Scientist: The target is phosphoribosyl-dephospho-CoA transferase from Methylobacteriaceae, possibly just one domain of it.

Target sequence: MAEAYRRHDLLDVEPGAWGAVLAERPDLAEAPHVAAWVEDGRPVILRRSHPGEAPGLVPVGLPLPPRDGKRRIGLTLPPEAVRPRRPLDLADTRHACPPAWSETVEAAIALGERLGLAPCPFGSLLWQSLTGLPYLSDRSDLDLLWPIAGAVPPALLDGLAAIEARAPMRLDGEILLANGGGVNWRELDTAGPRGTVLVKHRDRLALREAATILAGDPE

Starting binder, a 63-residue minibinder: MDDDDDDFDFLFNEHVDLADLPQALEELLDFDDFDFFDNGYRGTRILKKLFEKLEEREKAEEK

Computed backbone of the complex, before any changes:
């Protein structure tokens, strides 16, 4: 069956399936926030598969807030236990941003508007927005996803570099390709014309020439 | 540029003994916190280097 889910997708978990996980993993039932996670309306995120995980299962994760140990909990779930959830746009996260981030966040939104792109958070800003729990710290990155359909506009990489130069935090993130692969934006920006970049898929890694990524070649 | 890769400095040092590399890399890839290596620029550099080393090892073993 063709798999509909890609790295970074948000998924809702059926409550009965979550209950079964907790029954088989009492360590997770005792962890902060985890027992009530699904009842509180919180999603999980699709992650890259790890070696040894069954290929028919959906690899998911959820992070705990730093005050609870910075744990990233990984699970696998049957496909019928999950349903897709709409992504969260950066523009919808303003309520969760520290004031010091406001200029950087607005600059990223404006860059997206100029290029016809809507960046999406992941990482600490995403989870603080979804949960209201304190994920952001003074050392947090701003982690953004940039979905594109074709060629990577040079203005995107140039714009991200210019925004980060003035930012009070590290600006991290991925260009999400039409085939579901993700490429770190700084790796792509710094690779040079003949350089290779790592493309991360749900179930595989690939090394690709940066020029083919920039040109929008399908592979 | 602040780089938190001192636990993995050996990957960026061409003089390390590569005979132990595949086992050490497999053990690192099984850590619960492996998603750190997946989702950021620093983790991407490390993961890229690991993947390149594993491919080099596979090509050497095909003989």
């Amino acid at each position: 069956m063709a798999e509909a889910y890609r790295r970074h997708d948000l998924l809702d978990v059926e409550p009965g399936a979550w209950g079964a996980v907790l029954a088989e993993r009492p360590d997770l039932a005792e962890a902060p926030h985890v027992a009530a996670w699904v009842e509180d309306g919180r999603p999980v995120i699709l992650r890259r598969s790890h070696p040894g995980e069954a290929p028919g299962l959906v690899p998911v994760g959820l992070p705990l807030p730093p005050r609870d140990g910075k744990r990233r909990i990984g699970l696998t779930l049957p496909p019928e236990a999950v349903r897709p959830r709409r992504p969260l746009d950066l523009a919808d996260t303003r309520h969760a941003c520290p004031p010091a981030w406001s200029e950087t966040v607005e600059a990223a939104i404006a860059l997206g508007e100029r290029l016809g792109l809507a960046p999406c958070p992941f990482g600490s800003l995403l989870w603080q927005s979804l949960t209201g729990l304190p994920y952001l710290s003074d050392r947090s990155d701003l982690d953004l996803l940039w979905p594109i359909a074709g060629a990577v506009p040079p203005a995107l990489l140039d714009g991200l570099a210019a925004i980060e130069a003035r930012a009070p935090m590290r600006l991290d993130g991925e260009i999400l390709l039409a085939n579901g692969g993700g490429v770190n934006w700084r790796e792509l920006d710094t690779a040079g014309p003949r350089g290779t970049v790592l493309v991360k898929h749900r179930d595989r890694l690939a090394l690709r020439e940066a020029a083919t990524i920039l040109a929008g070649d399908p592979e | 540029m602040d780089d938190d890769d001192d636990d993995f400095d050996f990957l960026f040092n061409e003089h390390v003994d590569l005979a132990d590399l595949p086992q050490a890399l497999e053990e690192l890839l099984d850590f619960d916190d492996f998603d750190f290596f997946d989702n950021g620029y620093r983790g991407t550099r490390i993961l890229k280097k690991l993947f390149e080393k594993l491919e080099e090892r596979e090509k050497a073993e095909e003989k």

What is the site like?

Colleague: It mixes strands, loops and helices. The target offers basic residues such as Arg7, Arg48, Arg72 and Lys200, and a hydrophobic patch of Leu198, Leu205 and Leu207. All structures and binding effects here are computed, not measured. Each step changes the reference, meaning the best binder so far.

Scientist: What does aspartate 35 to glycine do?

Colleague: It is far superior by the score and becomes the reference. This loop residue gives up a hydrogen bond to the target's His50 and packing on Arg72, and now only grazes Gly123. The binder repositions, bringing its Leu25 and Leu29 onto the target's Leu205. Glycine's small size and flexibility may permit that fit.

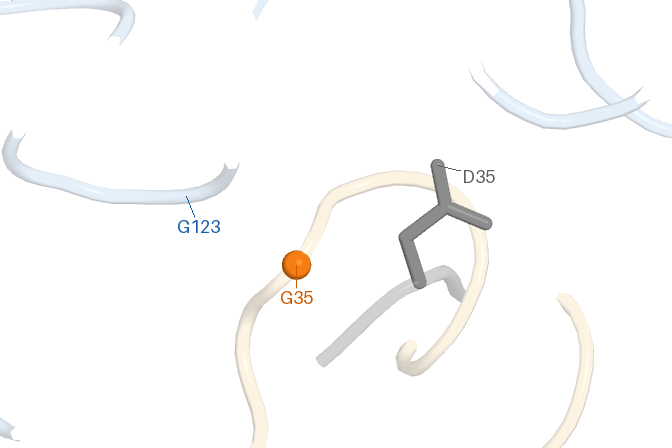
Aspartate 35 to glycine near the target's Gly123, with the old side chain gray, the new residue orange and target residues blue. Only one of the repeated predictions is pictured each time, with dashes for its possible hydrogen bonds; a bond that most other predictions lack is treated as absent in the text.

Scientist: What about aspartate 33 to asparagine, phenylalanine 34 to valine, phenylalanine 36 to histidine and glutamate 52 to arginine?

Colleague: That set is far inferior by the score. The pose moves, and positions 33, 34 and 36 lose all steady contact. Gone are the salt bridge from 33 to the target's Arg48 and both rings' packing around Pro63 and Arg72. A new hydrogen bond from 52 to the target's Thr196 apparently cannot compensate.

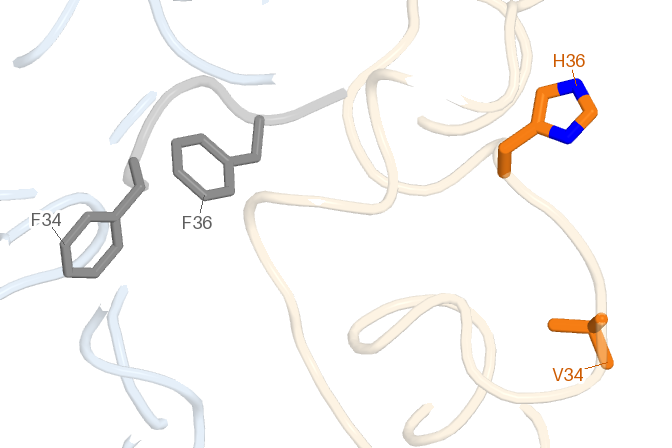
Phenylalanine 34 to valine and phenylalanine 36 to histidine, with the old binder overlaid on the new pose.

Scientist: And glutamate 26 to aspartate with aspartate 30 to alanine?

Colleague: By the score, the pair is far inferior. In the second helix, the shorter residue 26 leaves the target's Pro51, while alanine cannot keep Asp30's hydrogen bond to His50 or salt bridge to Arg72. Losing those polar links may explain the shifted pose.

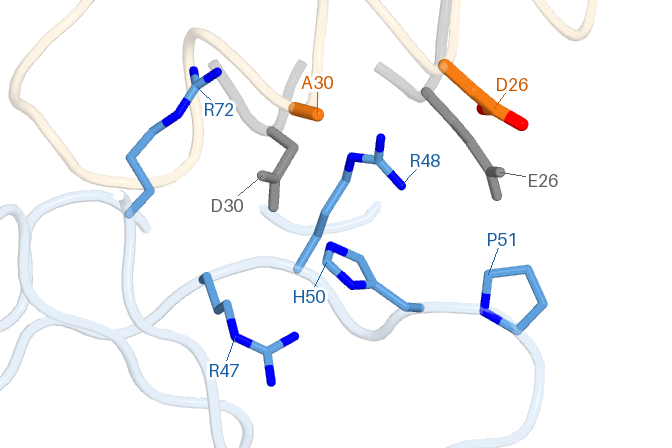
Aspartate 30 to alanine and glutamate 26 to aspartate beside the target's His50, Pro51 and Arg72.

Scientist: Suppose we take aspartate 30 to serine and lysine 48 to leucine?

Colleague: The result is far inferior by the score, and its pose is too uncertain to read. Both original residues form salt bridges, Asp30 with the target's Arg72 and Lys48 with its Glu187. Neither replacement is charged, so either could be responsible.

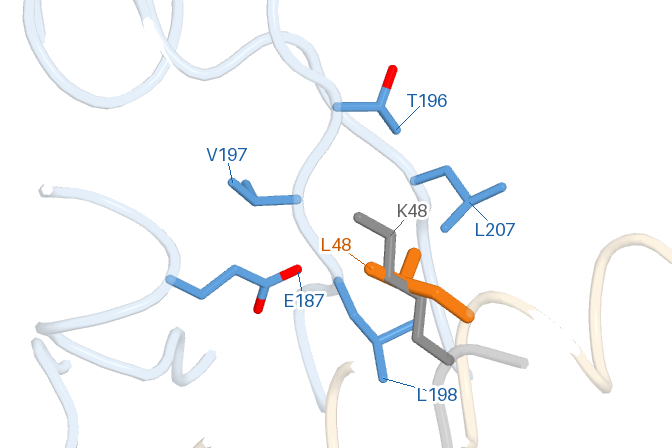
Lysine 48 to leucine near the target's Glu187, Thr196 and Leu207.

Scientist: How about phenylalanine 36 to methionine and arginine 45 to methionine?

Colleague: This design is superior by the score, and both changes carry forward. Flexible Met36 keeps the loop against the target's Pro63, Lys70 and Arg72, though not Arg71. In the third helix, Met45 packs on the target's Glu187, where arginine had no lasting contact. Either might supply the gain.

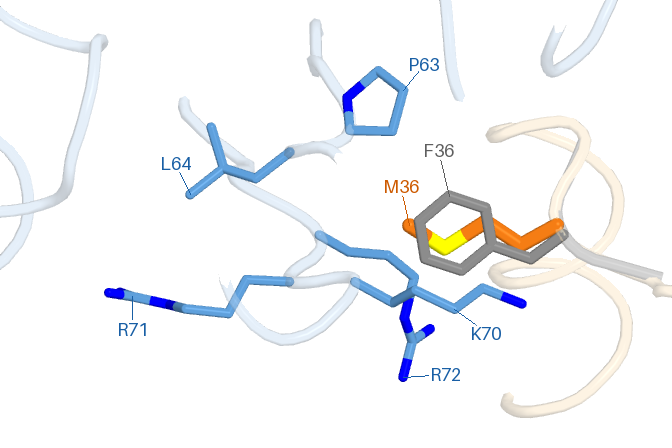
Phenylalanine 36 to methionine beside the target's Pro63, Lys70 and Arg72.

Scientist: Then phenylalanine 31 to methionine, aspartate 33 to tyrosine, tyrosine 41 to arginine and glutamate 52 to glutamine?

Colleague: Together they are far inferior by the score. Position 33 loses its salt bridge to the target's Arg48. Tyr41 lay against the target's Asn184, Arg186 and Glu187; arginine there pairs with Glu164 but brings positive charge close to Arg186, which may repel it.

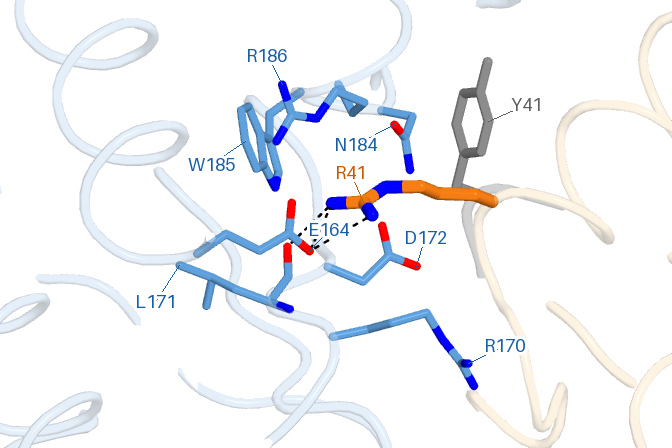
Tyrosine 41 to arginine among the target's Glu164, Asn184 and Arg186.

Scientist: What of threonine 44 to asparagine alone?

Colleague: It is about level by the score, so the reference stays. The amide keeps the hydrogen bond to the target's Lys200 and adds one to Glu187, but stops packing on Lys200. Either small polar residue seems acceptable.

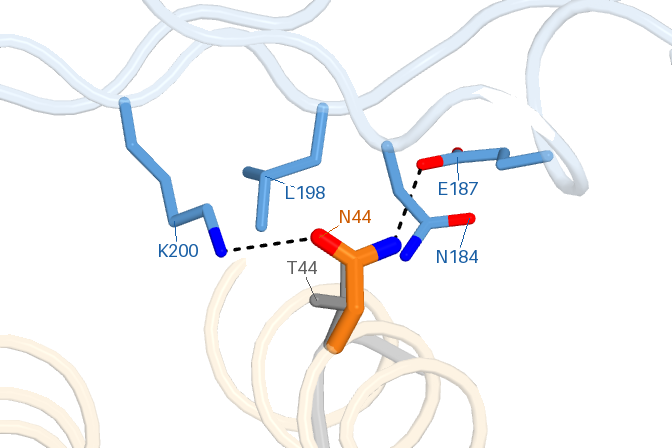
Threonine 44 to asparagine near the target's Asn184, Glu187 and Lys200.

Scientist: And aspartate 3 to proline?

Colleague: The score hardly moves. Near the binder's N-terminus, Asp3 only brushes the target's Arg139, so proline's lack of contact probably costs little.

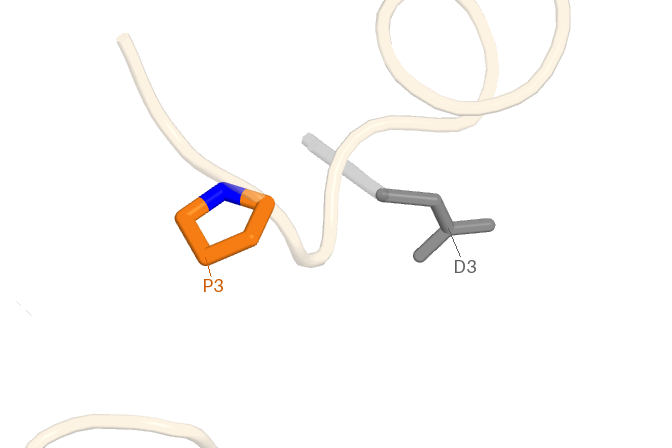
Aspartate 3 to proline, with the old binder overlaid on the new pose.

Scientist: What happens with aspartate 3 to asparagine, aspartate 32 to phenylalanine, phenylalanine 34 to tyrosine and phenylalanine 51 to leucine?

Colleague: They come out far inferior by the score. Asp32 forms salt bridges with the target's Arg7 and Lys200, which a neutral ring cannot replace. Position 34 also loses the target's Pro63, and 51 loses Ala206, so the cause may be shared.

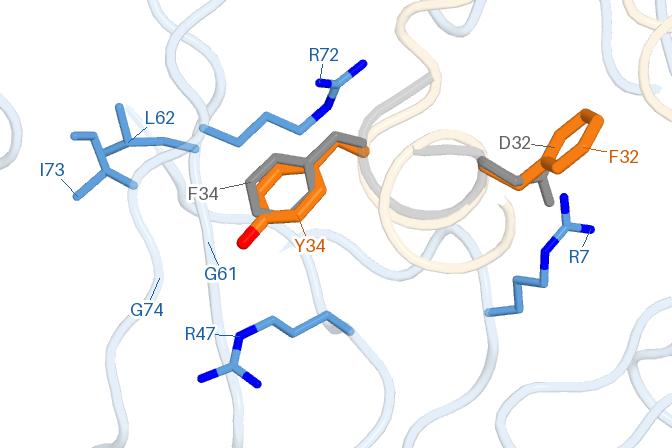
Phenylalanine 34 to tyrosine and aspartate 32 to phenylalanine near the target's Arg7, Arg47 and Ile73.

Scientist: And phenylalanine 34 to tryptophan, asparagine 39 to glutamine, leucine 47 to valine and phenylalanine 51 to tyrosine?

Colleague: By the score, that combination is far inferior. Like tyrosine, tryptophan at 34 misses the target's Pro63, hinting that larger rings fit less well. Position 39 leaves the target's Arg170, although Tyr51 adds a hydrogen bond to Leu205's backbone.

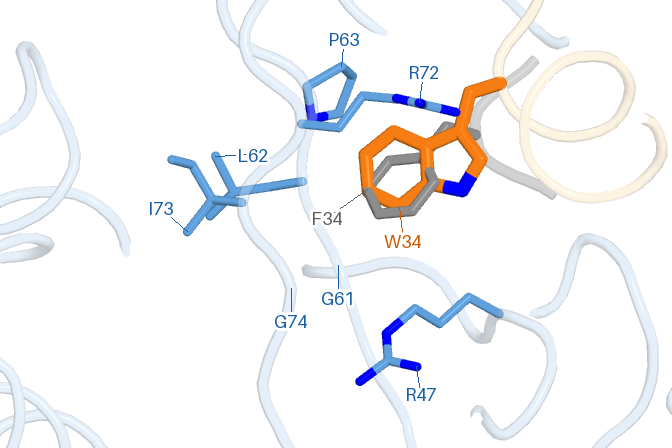
Phenylalanine 34 to tryptophan among the target's Arg47, Pro63 and Ile73.

Scientist: What does glutamate 52 to isoleucine give?

Colleague: Essentially a tie by the score. Both side chains rest on the target's Leu207, suggesting that the charge is dispensable.

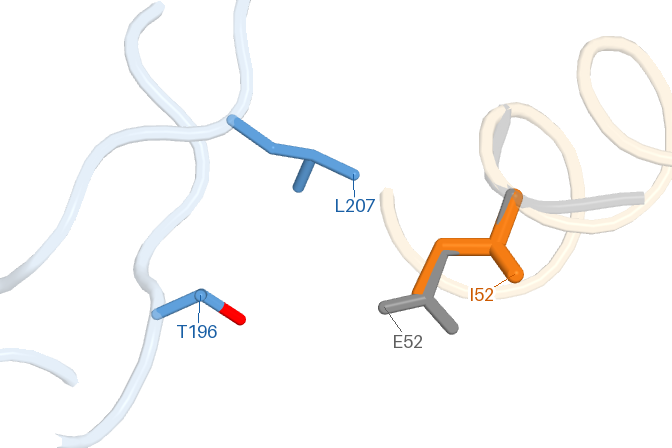
Glutamate 52 to isoleucine near the target's Thr196 and Leu207.

Scientist: How about glutamate 27 to tryptophan, aspartate 30 to glutamine, glycine 35 to tyrosine and leucine 47 to glutamate?

Colleague: The design is far inferior by the score. Position 30 loses the target's His50 and Arg72, and bulk returns at 35. In the displaced pose, Glu47 pairs with the target's Arg48, but the binder's Leu25 leaves Leu205. A new salt bridge need not mean a better overall fit.

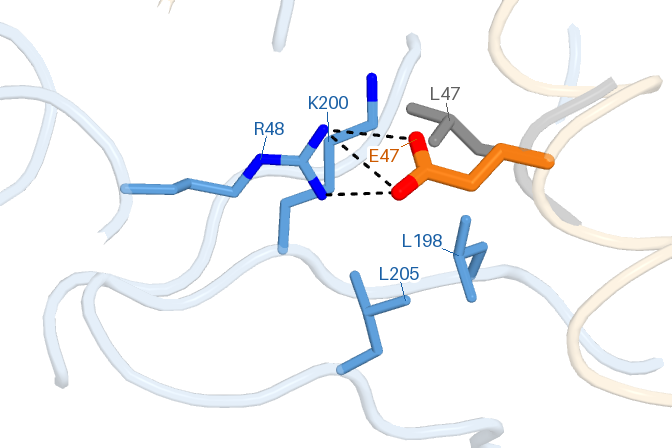
Leucine 47 to glutamate near the target's Arg48, Leu198 and Leu205.

Scientist: Consider aspartate 6 to arginine, phenylalanine 31 to isoleucine, aspartate 32 to serine and glutamate 52 to isoleucine.

Colleague: These are far inferior by the score, and the pose shifts. Position 6 has no steady contact either way, while 31 and 52 keep their packing. Suspicion falls on Ser32, which forfeits the salt bridges to the target's Arg7 and Lys200.

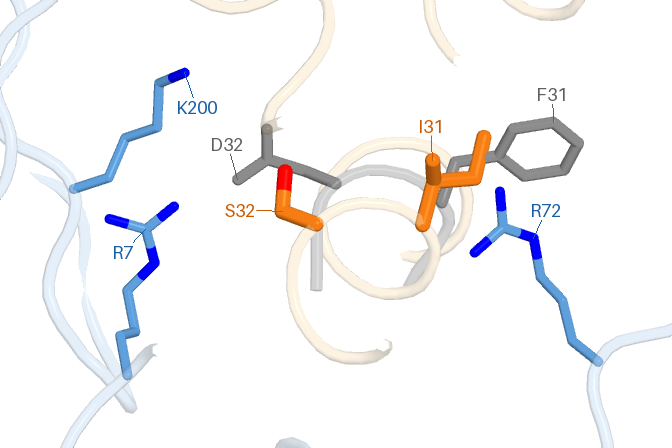
Aspartate 32 to serine and phenylalanine 31 to isoleucine near the target's Arg7, Arg72 and Lys200.

Scientist: And phenylalanine 31 to isoleucine with phenylalanine 51 to asparagine?

Colleague: The pair is comparable to the reference by the score. Yet Ile31 only skims the target's Arg72, and Asn51 keeps Leu205 while losing Ala206 and Leu207. The contacts do not explain this tolerance, but neither ring appears essential.

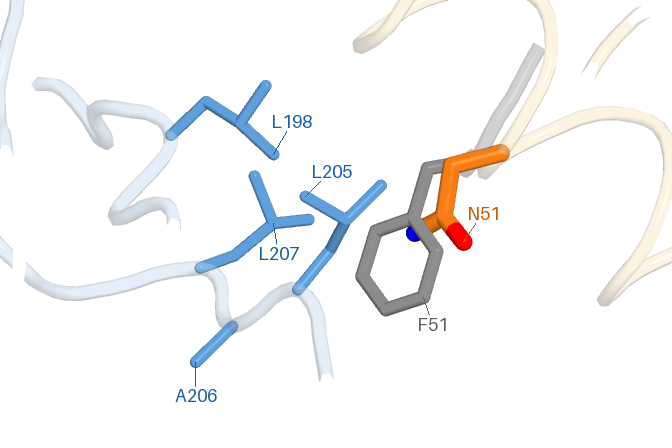
Phenylalanine 51 to asparagine beside the target's Leu205, Ala206 and Leu207.

Scientist: What about leucine 29 to phenylalanine and asparagine 39 to tyrosine?

Colleague: That step is far inferior by the score. Phe29 still meets the target's Arg48 and Leu205, but Tyr39 leaves Arg170. The added bulk may be what moves the binder, breaking its Asp30 salt bridge to the target's Arg72.

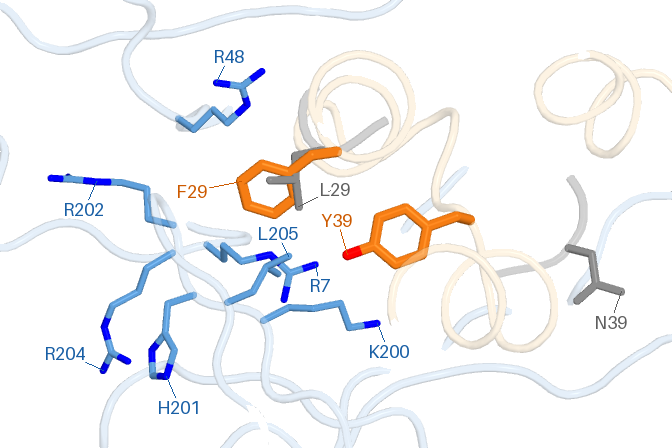
Leucine 29 to phenylalanine and asparagine 39 to tyrosine near the target's Arg48, Lys200 and Leu205.

Scientist: And glutamate 26 to aspartate with threonine 44 to asparagine?

Colleague: The score is about unchanged. Asn44 again hydrogen bonds to the target's Glu187 and Lys200, while Asp26 loses Pro51 at little apparent cost. That points to alanine at 30 as the likelier problem in the earlier pairing.

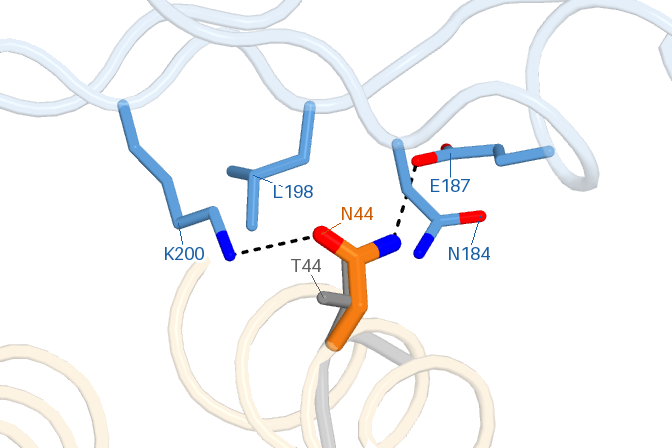
Threonine 44 to asparagine beside the target's Glu187 and Lys200.

Scientist: What of phenylalanine 31 to isoleucine, glycine 40 to methionine, leucine 47 to isoleucine and glutamate 58 to lysine?

Colleague: This set is superior by the score and becomes the reference. Met40, in the third helix, keeps glycine's backbone hydrogen bond to the target's Asp172 and adds packing on Phe122, Asp143 and Asp172 through Glu174. Ile31 stays on the target's Arg72, Ile47 settles on Leu198, and Lys58 has no steady contact. Filling space at 40 is a plausible cause, though that change is never tested alone.

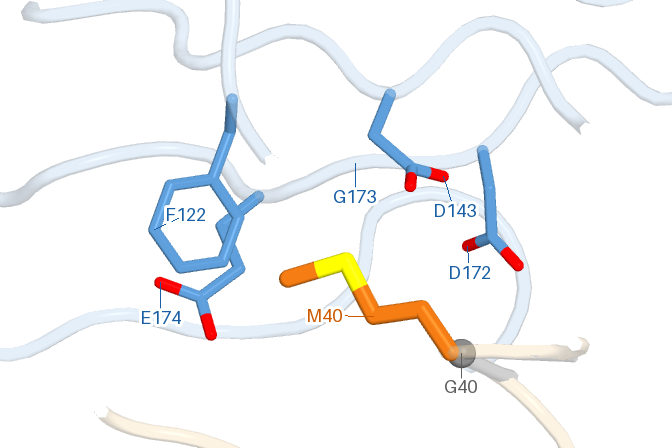
Glycine 40 to methionine among the target's Phe122, Asp143, Asp172 and Glu174.

Scientist: Which design is best overall?

Colleague: That one. It is far superior to the start by the score, with a confidently predicted interface.

Final binder: MDDDDDDFDFLFNEHVDLADLPQALEELLDIDDFGMFDNMYRGTMIIKKLFEKLEERKKAEEK

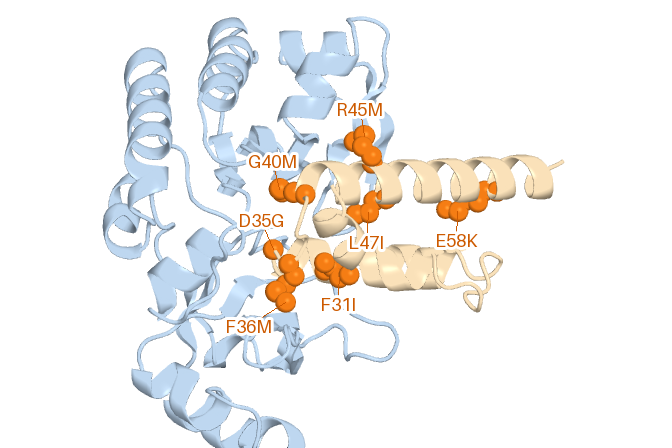
The final complex, with the target pale blue, the binder pale orange and side chains differing from the start as orange spheres.

Scientist: So what does this target want from a binder?

Colleague: The predictions favor aspartates at binder positions 30, 32 and 33, facing the target's Arg72, Arg7, Lys200 and Arg48. They favor Phe34 against the target's Pro63 and Ile73, followed by glycine at 35. The best design also packs methionines at 36, 40 and 45, sets Tyr41 against the target's Arg186, and pairs Lys48 with its Glu187. Binder positions 3, 31, 44, 51 and 52 tolerate some variation.

The predictions argue against neutralizing those aspartates or Lys48, resizing Phe34, putting arginine at 41, or adding bulk at 29, 35 or 39. Those warnings come from combined changes, so each remains an inference.